Interviewer: What surface does this minibinder cover on its target, a ParA family protein from Corynebacterium poyangense?

Designer: A largely hydrophobic one, made of an exposed strand edge and the helices beside it. Every structure here is computed, and every gain, loss or tie is likewise an estimate, with nothing measured.

Interviewer: The target sequence is MIIAIVNTKAGVGKQLSVFLGLAAKWRGFSARISDLDRQGSCFSWAREATDREKGFPFAVISATATDIERLRFPEGVISIMDTPPGSPREIQSALDVADFIIIPTSPKP

The 75-residue starting binder is SDLALLREALRAYAERFGDASFDPNSGLFTYRPNGELIYMFVARPTRDPATRRRIRRVIELAERDDPRAAALAAQ

Predicted starting complex, target first:
């Protein structure tokens, strides 16, 4: 199953993608995060967790949003794509590959 | 089913944080430990052009912080 988190603002999707991965593992599924922001916080966060020897209970890989159609999505794994705030082309690619789209929004206070 | 799997993951996420909840009918996910309310729109990508146009419109509205994004997402 492929879940794309389509962010409109920086910062929201990284926490959500990590917590969805943890939730999937808690329910007995395998999970994997594709961080499509090369400056992305998910990949940096996973590296920090690994350096502290705790690590995430799932893989986090780094890729570019321009390569979405070239990404491998293993069977039997919940694949979570954390997409950066992006161009219409990158949004189109996410819509083409994903089974589910999550669009995090925040009402302005 | 795939929808059931997504609902279980979101339920487990909400249980973990205590102050988080997910309403699958409205597509709202709330998260309050940081004082910020986060809405989630959960859509199934289809080959249907009308559904794809609706998803793009939700994204456009959300980029502008337009509250109609959540209402459109809930349809």
């Amino acid at each position: 199953m492929i879940i794309a988190i389509v962010n409109t603002k920086a910062g929201v999707g990284k926490q959500l993608s990590v917590f969805l991965g943890l939730a999937a593992k808690w329910r007995g599924f395998s999970a994997r995060i594709s961080d499509l922001d090369r400056q992305g916080s998910c990949f940096s966060w996973a590296r920090e967790a690994t350096d502290r020897e705790k690590g995430f209970p799932f893989a986090v890989i780094s890729a570019t949003a321009t390569d979405i159609e070239r990404l491998r999505f293993p069977e039997g794994v919940i694949s979570i794509m954390d997409t950066p705030p992006g161009s219409p082309r990158e949004i189109q690619s996410a819509l083409d590959v994903a089974d589910f789209i999550i669009i995090p929004t925040s009402p302005k206070p | 089913s795939d929808l059931a799997l997504l609902r279980e993951a979101l339920r487990a996420y909400a249980e973990r944080f205590g102050d988080a909840s997910f309403d699958p009918n409205s597509g709202l996910f709330t998260y309050r430990p940081n004082g910020e309310l986060i809405y989630m729109f959960v859509a199934r990508p289809t080959r249907d052009p009308a559904t794809r146009r609706r998803i793009r419109r939700v994204i456009e509205l959300a980029e502008r912080d337009d509250p109609r994004a959540a209402a459109l997402a809930a349809q």

Each mutant is compared with the parent, the best design so far. What does I55Y do in the binder's second helix?

Designer: It scores below the parent. Ile55 rests against target Leu95, but with tyrosine no reliable pose emerges, so any explanation is tentative. The ring may be too bulky.

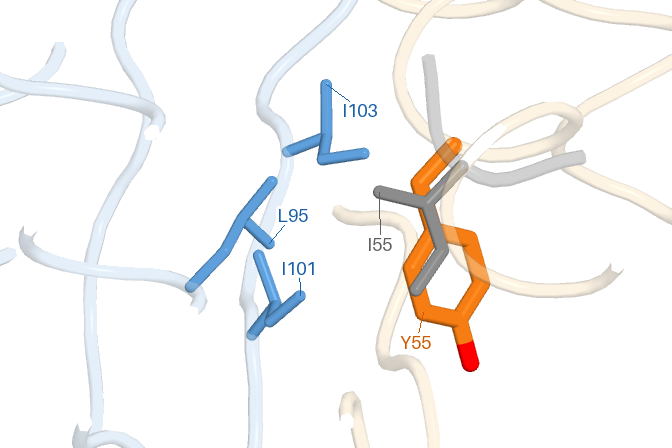
I55Y near target Leu95, Ile101 and Ile103, with the old side chain gray, the new one orange and target residues blue. These views use one predicted model apiece and draw its polar contacts as dashes; a bond that most other predictions lack is treated as absent in the text.

Interviewer: And P45I, just after the third strand?

Designer: That is a better predicted binder and becomes the parent. Isoleucine keeps proline's contacts with target Leu95, Asp99, Phe100 and Ile101, adding Ala98 and a backbone hydrogen bond to Asp99. Unlike proline, it has an amide hydrogen to donate, which probably helps extend the strand pairing.

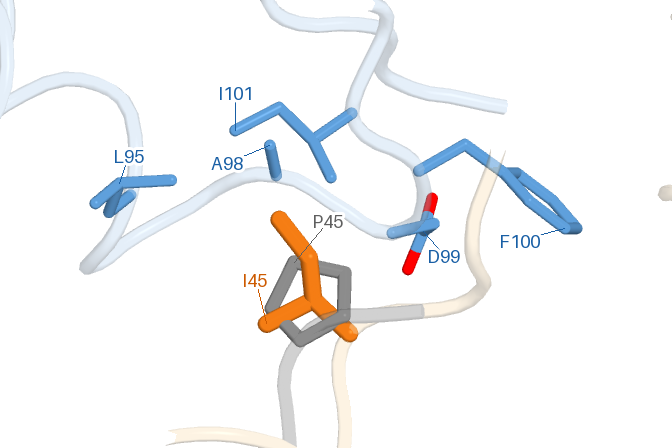
P45I with target Leu95 and Ala98 through Ile101.

Interviewer: What about Y13F in the first helix?

Designer: It scores level with the parent, so tyrosine stays. Either ring lies against target Phe19, suggesting the hydroxyl adds little.

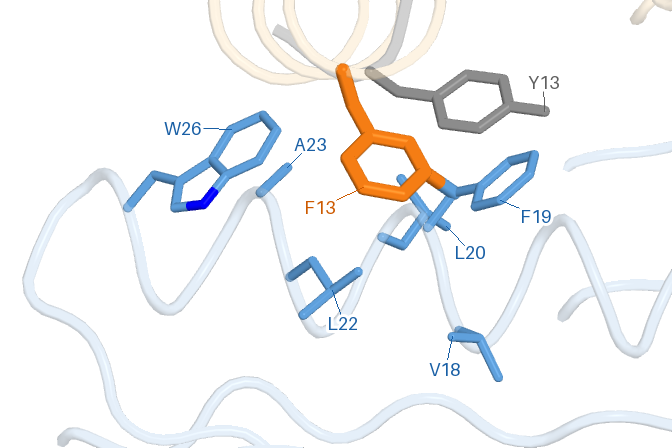
Y13F among target Phe19, Leu20 and Trp26.

Interviewer: How does R52V fare in the second helix?

Designer: It underperforms in silico. Arg52 only grazes target Gln92, Leu95 and Asp96, and valine makes no lasting contact. Losing a positive charge near Asp96 may matter, as may valine's weaker preference for helices.

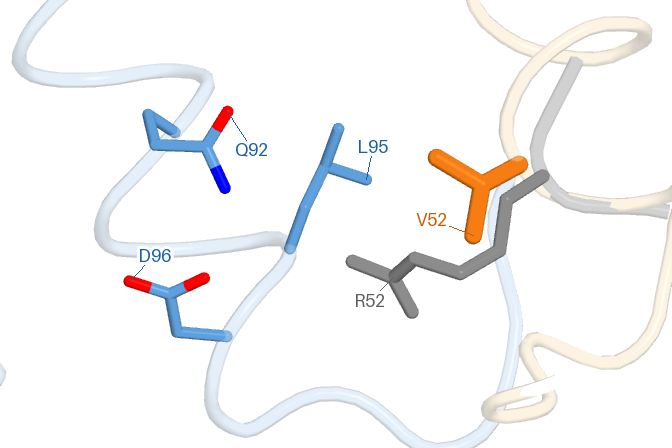
R52V near target Gln92, Leu95 and Asp96.

Interviewer: And M40L, within the third strand?

Designer: This mutant outperforms the parent in silico and replaces it. Both side chains touch target Leu16, Ile102 and Pro104, so new contacts don't explain the gain. The less flexible leucine may fit that hydrophobic patch more snugly.

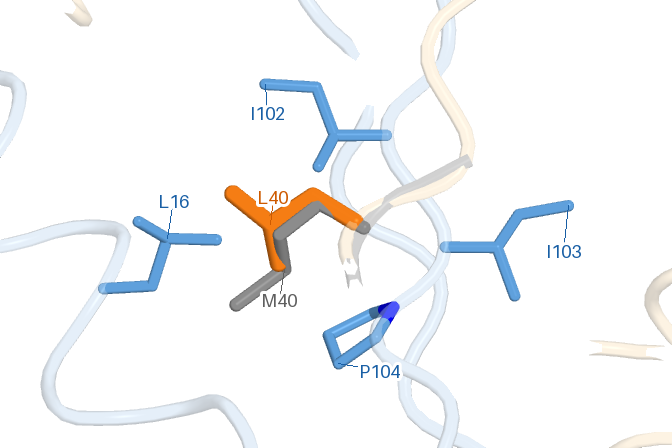
M40L with target Leu16, Ile102 and Pro104.

Interviewer: What does A69I do in the third helix?

Designer: It ties with the parent and is set aside. Isoleucine keeps alanine's contact with target Thr105 and reaches Pro107, but binder Leu37 and Ala70 lose Pro107. The gains and losses may cancel.

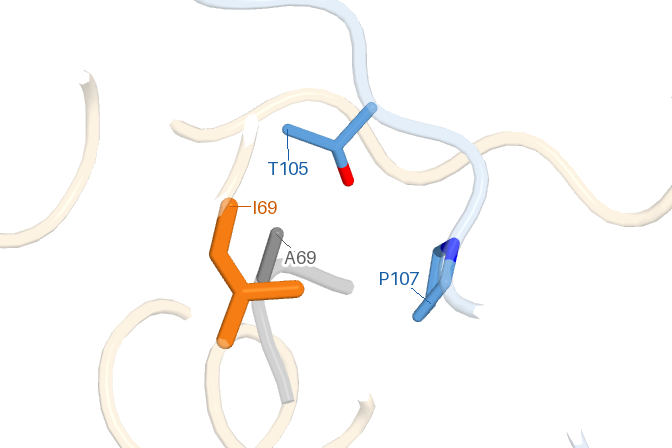
A69I beside target Thr105 and Pro107.

Interviewer: And D2E, near the amino terminus?

Designer: The prediction is about the same, so aspartate remains. The longer glutamate touches target Met1 as well as Phe100, to no evident benefit.

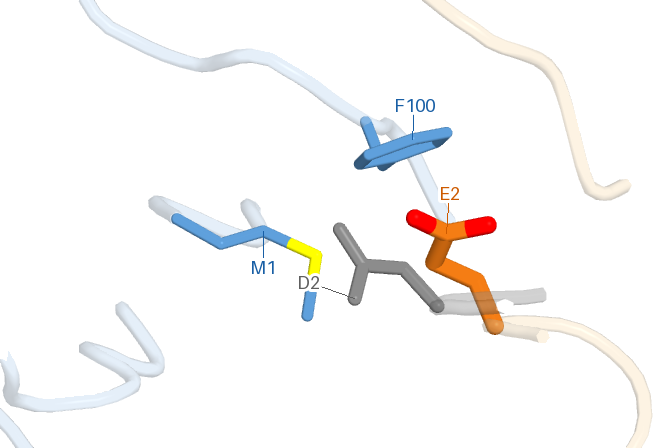
D2E near target Met1 and Phe100, with the old binder laid onto the new pose.

Interviewer: D19K reverses a charge in the loop after the first helix. What happens?

Designer: It scores alongside the parent and is not kept. Neither aspartate nor lysine holds a stable target contact here, which may explain the indifference.

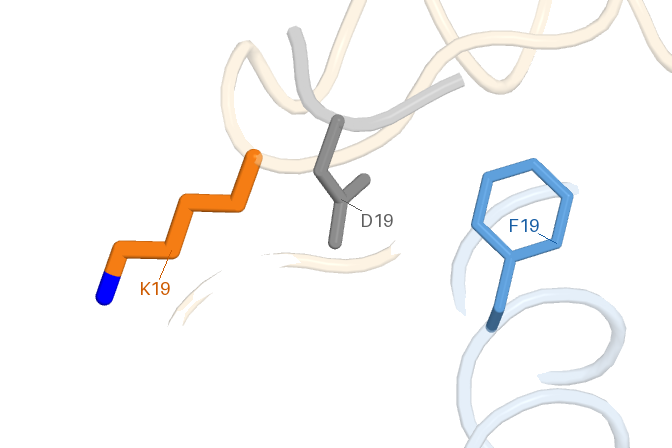
D19K near target Phe19.

Interviewer: And E36R, in the loop before the third strand?

Designer: It is neither a better nor a poorer predicted binder, so Glu36 stays. Glutamate hydrogen-bonds to target Ser106 and forms a salt bridge with Lys108, while arginine does neither. Such polar pairs may be worth little when water competes for them.

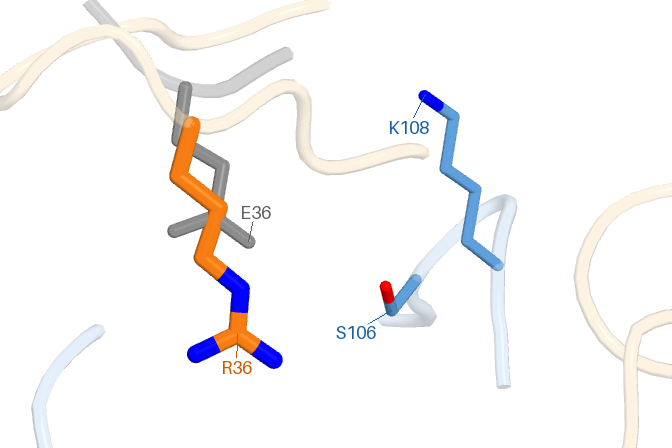
E36R near target Ser106 and Lys108.

Interviewer: What about R44P, at the end of that strand?

Designer: It scores far above the parent and takes its place. Proline lies against target Phe100, as arginine did. Elsewhere, binder Tyr13 gains target Leu16 and Leu20, and binder Glu15 forms a salt bridge with target Arg27. Proline restricts the backbone, so it may hold the strand in a shape that seats the whole binder better.

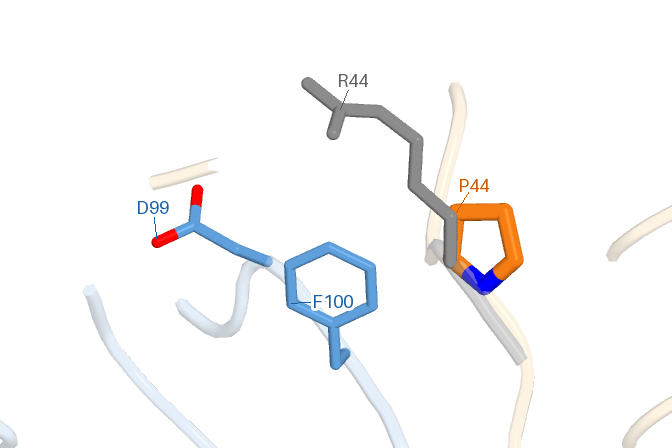
R44P beside target Asp99 and Phe100.

Interviewer: How does N34G do, in the loop between the second and third strands?

Designer: It is on a par with the parent, which stays. Asn34 merely brushes target Gly11, and glycine gives up that contact at no apparent cost.

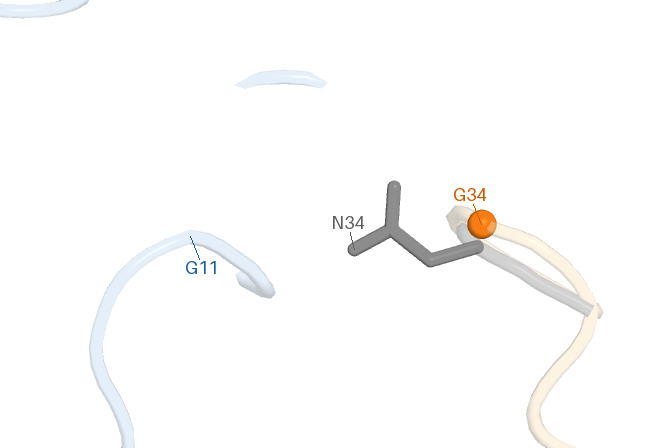
N34G near target Gly11.

Interviewer: And N34D?

Designer: That is a poorer predicted binder. Aspartate also loses Gly11, but glycine tolerates that, so the added charge is the likelier cause. It may disturb nearby binder Glu36, whose salt bridge to target Lys9 disappears. Binder Asp19 also loses its hydrogen bond to target Gln15.

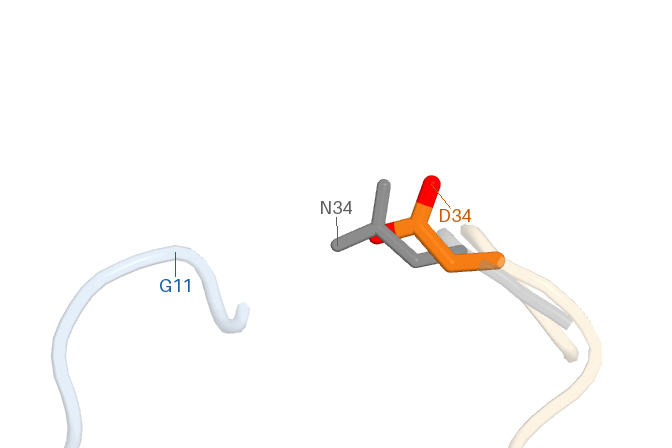
N34D near target Gly11.

Interviewer: What does A69M do?

Designer: It underperforms badly in silico. Methionine touches target Thr105 just as alanine does, yet far away, binder Leu6 loses target Met1, and binder Ala12 loses target Ala23 and Arg27. Isoleucine was tolerated in an earlier parent, so bulk alone is an unconvincing explanation. Methionine's longer reach may shift the binder.

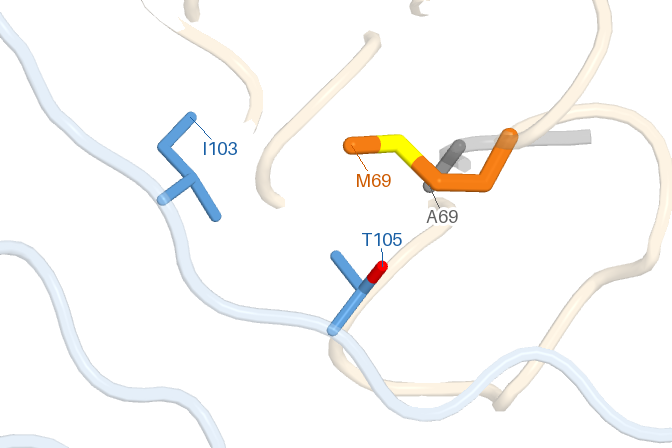
A69M near target Ile103 and Thr105.

Interviewer: And I38E, in the third strand?

Designer: It scores far below the parent. Ile38 sits against target Pro104 and Thr105. Glutamate instead touches Val12 and hydrogen-bonds to the backbone of Thr105 and Ser106, while binder Leu5 and Leu6 lose hydrophobic contacts. The new bonds probably cannot repay the lost packing and the cost of partly burying a charge.

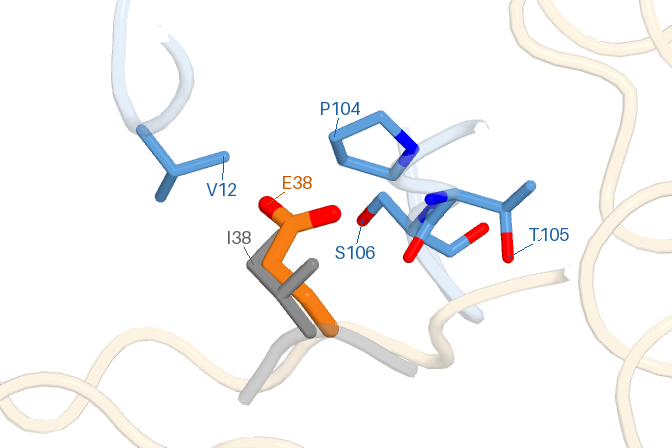
I38E with target Val12, Pro104, Thr105 and Ser106.

Interviewer: What about F41Y, further along?

Designer: It matches the parent in silico and is left out. Both residues lie against target Ile103 and pair with its backbone, so the hydroxyl seems to be a harmless extra.

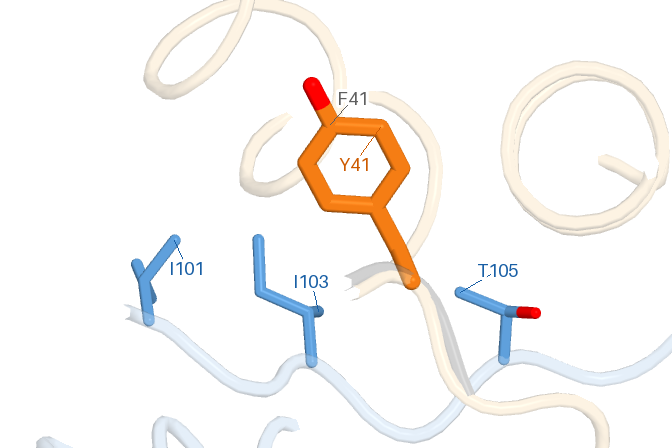
F41Y with target Ile101, Ile103 and Thr105.

Interviewer: And D19Q?

Designer: It is a much poorer predicted binder. In this parent, Asp19 hydrogen-bonds to target Gln15, whereas glutamine only skims Gln15 and Phe19. Binder Tyr13 also loses target Leu20, and binder Glu36 loses target Ser106. Lysine was neutral in a parent lacking the Gln15 bond, so aspartate may matter only when that bond can form.

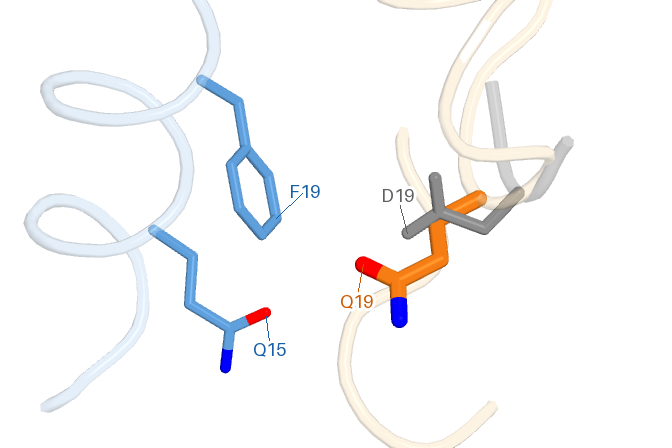
D19Q near target Gln15 and Phe19.

Interviewer: Which design comes out best overall?

Designer: The one carrying P45I, M40L and R44P. It scores far above the starting design, with a confidently predicted interface.

Its sequence is SDLALLREALRAYAERFGDASFDPNSGLFTYRPNGELIYLFVAPITRDPATRRRIRRVIELAERDDPRAAALAAQ

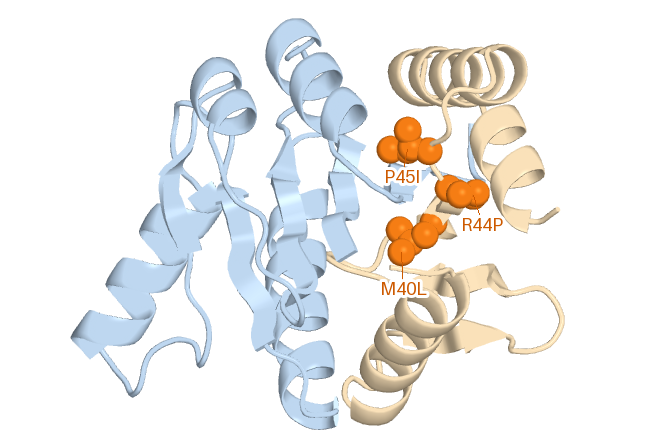
The whole final complex, with the target pale blue, the binder pale orange and side chains that differ from the start as orange spheres.

Interviewer: So what does this target want from a binder?

Designer: The predictions favor a strand paired along its exposed edge, with binder Tyr39, Phe41, Ala43 and Ile45 making backbone hydrogen bonds to target Thr105, Ile103, Ile101 and Asp99. Along that strand they favor nonpolar side chains: isoleucine at binder position 38, leucine at 40, either aromatic ring tried at 41, proline at 44 and isoleucine at 45.

The binder's helices supply more hydrophobic cover, with leucines against target Phe100, an aromatic residue at 13 against target Phe19, and Ile55 and Ile59 against the target strand. Among polar residues, the predictions favor keeping binder Arg52, and Asp19 where it reaches target Gln15, while the charge at 36 seems to matter little. They disfavor negative charge at binder positions 34 and 38, valine at 52, methionine at 69 and, less certainly, tyrosine at 55.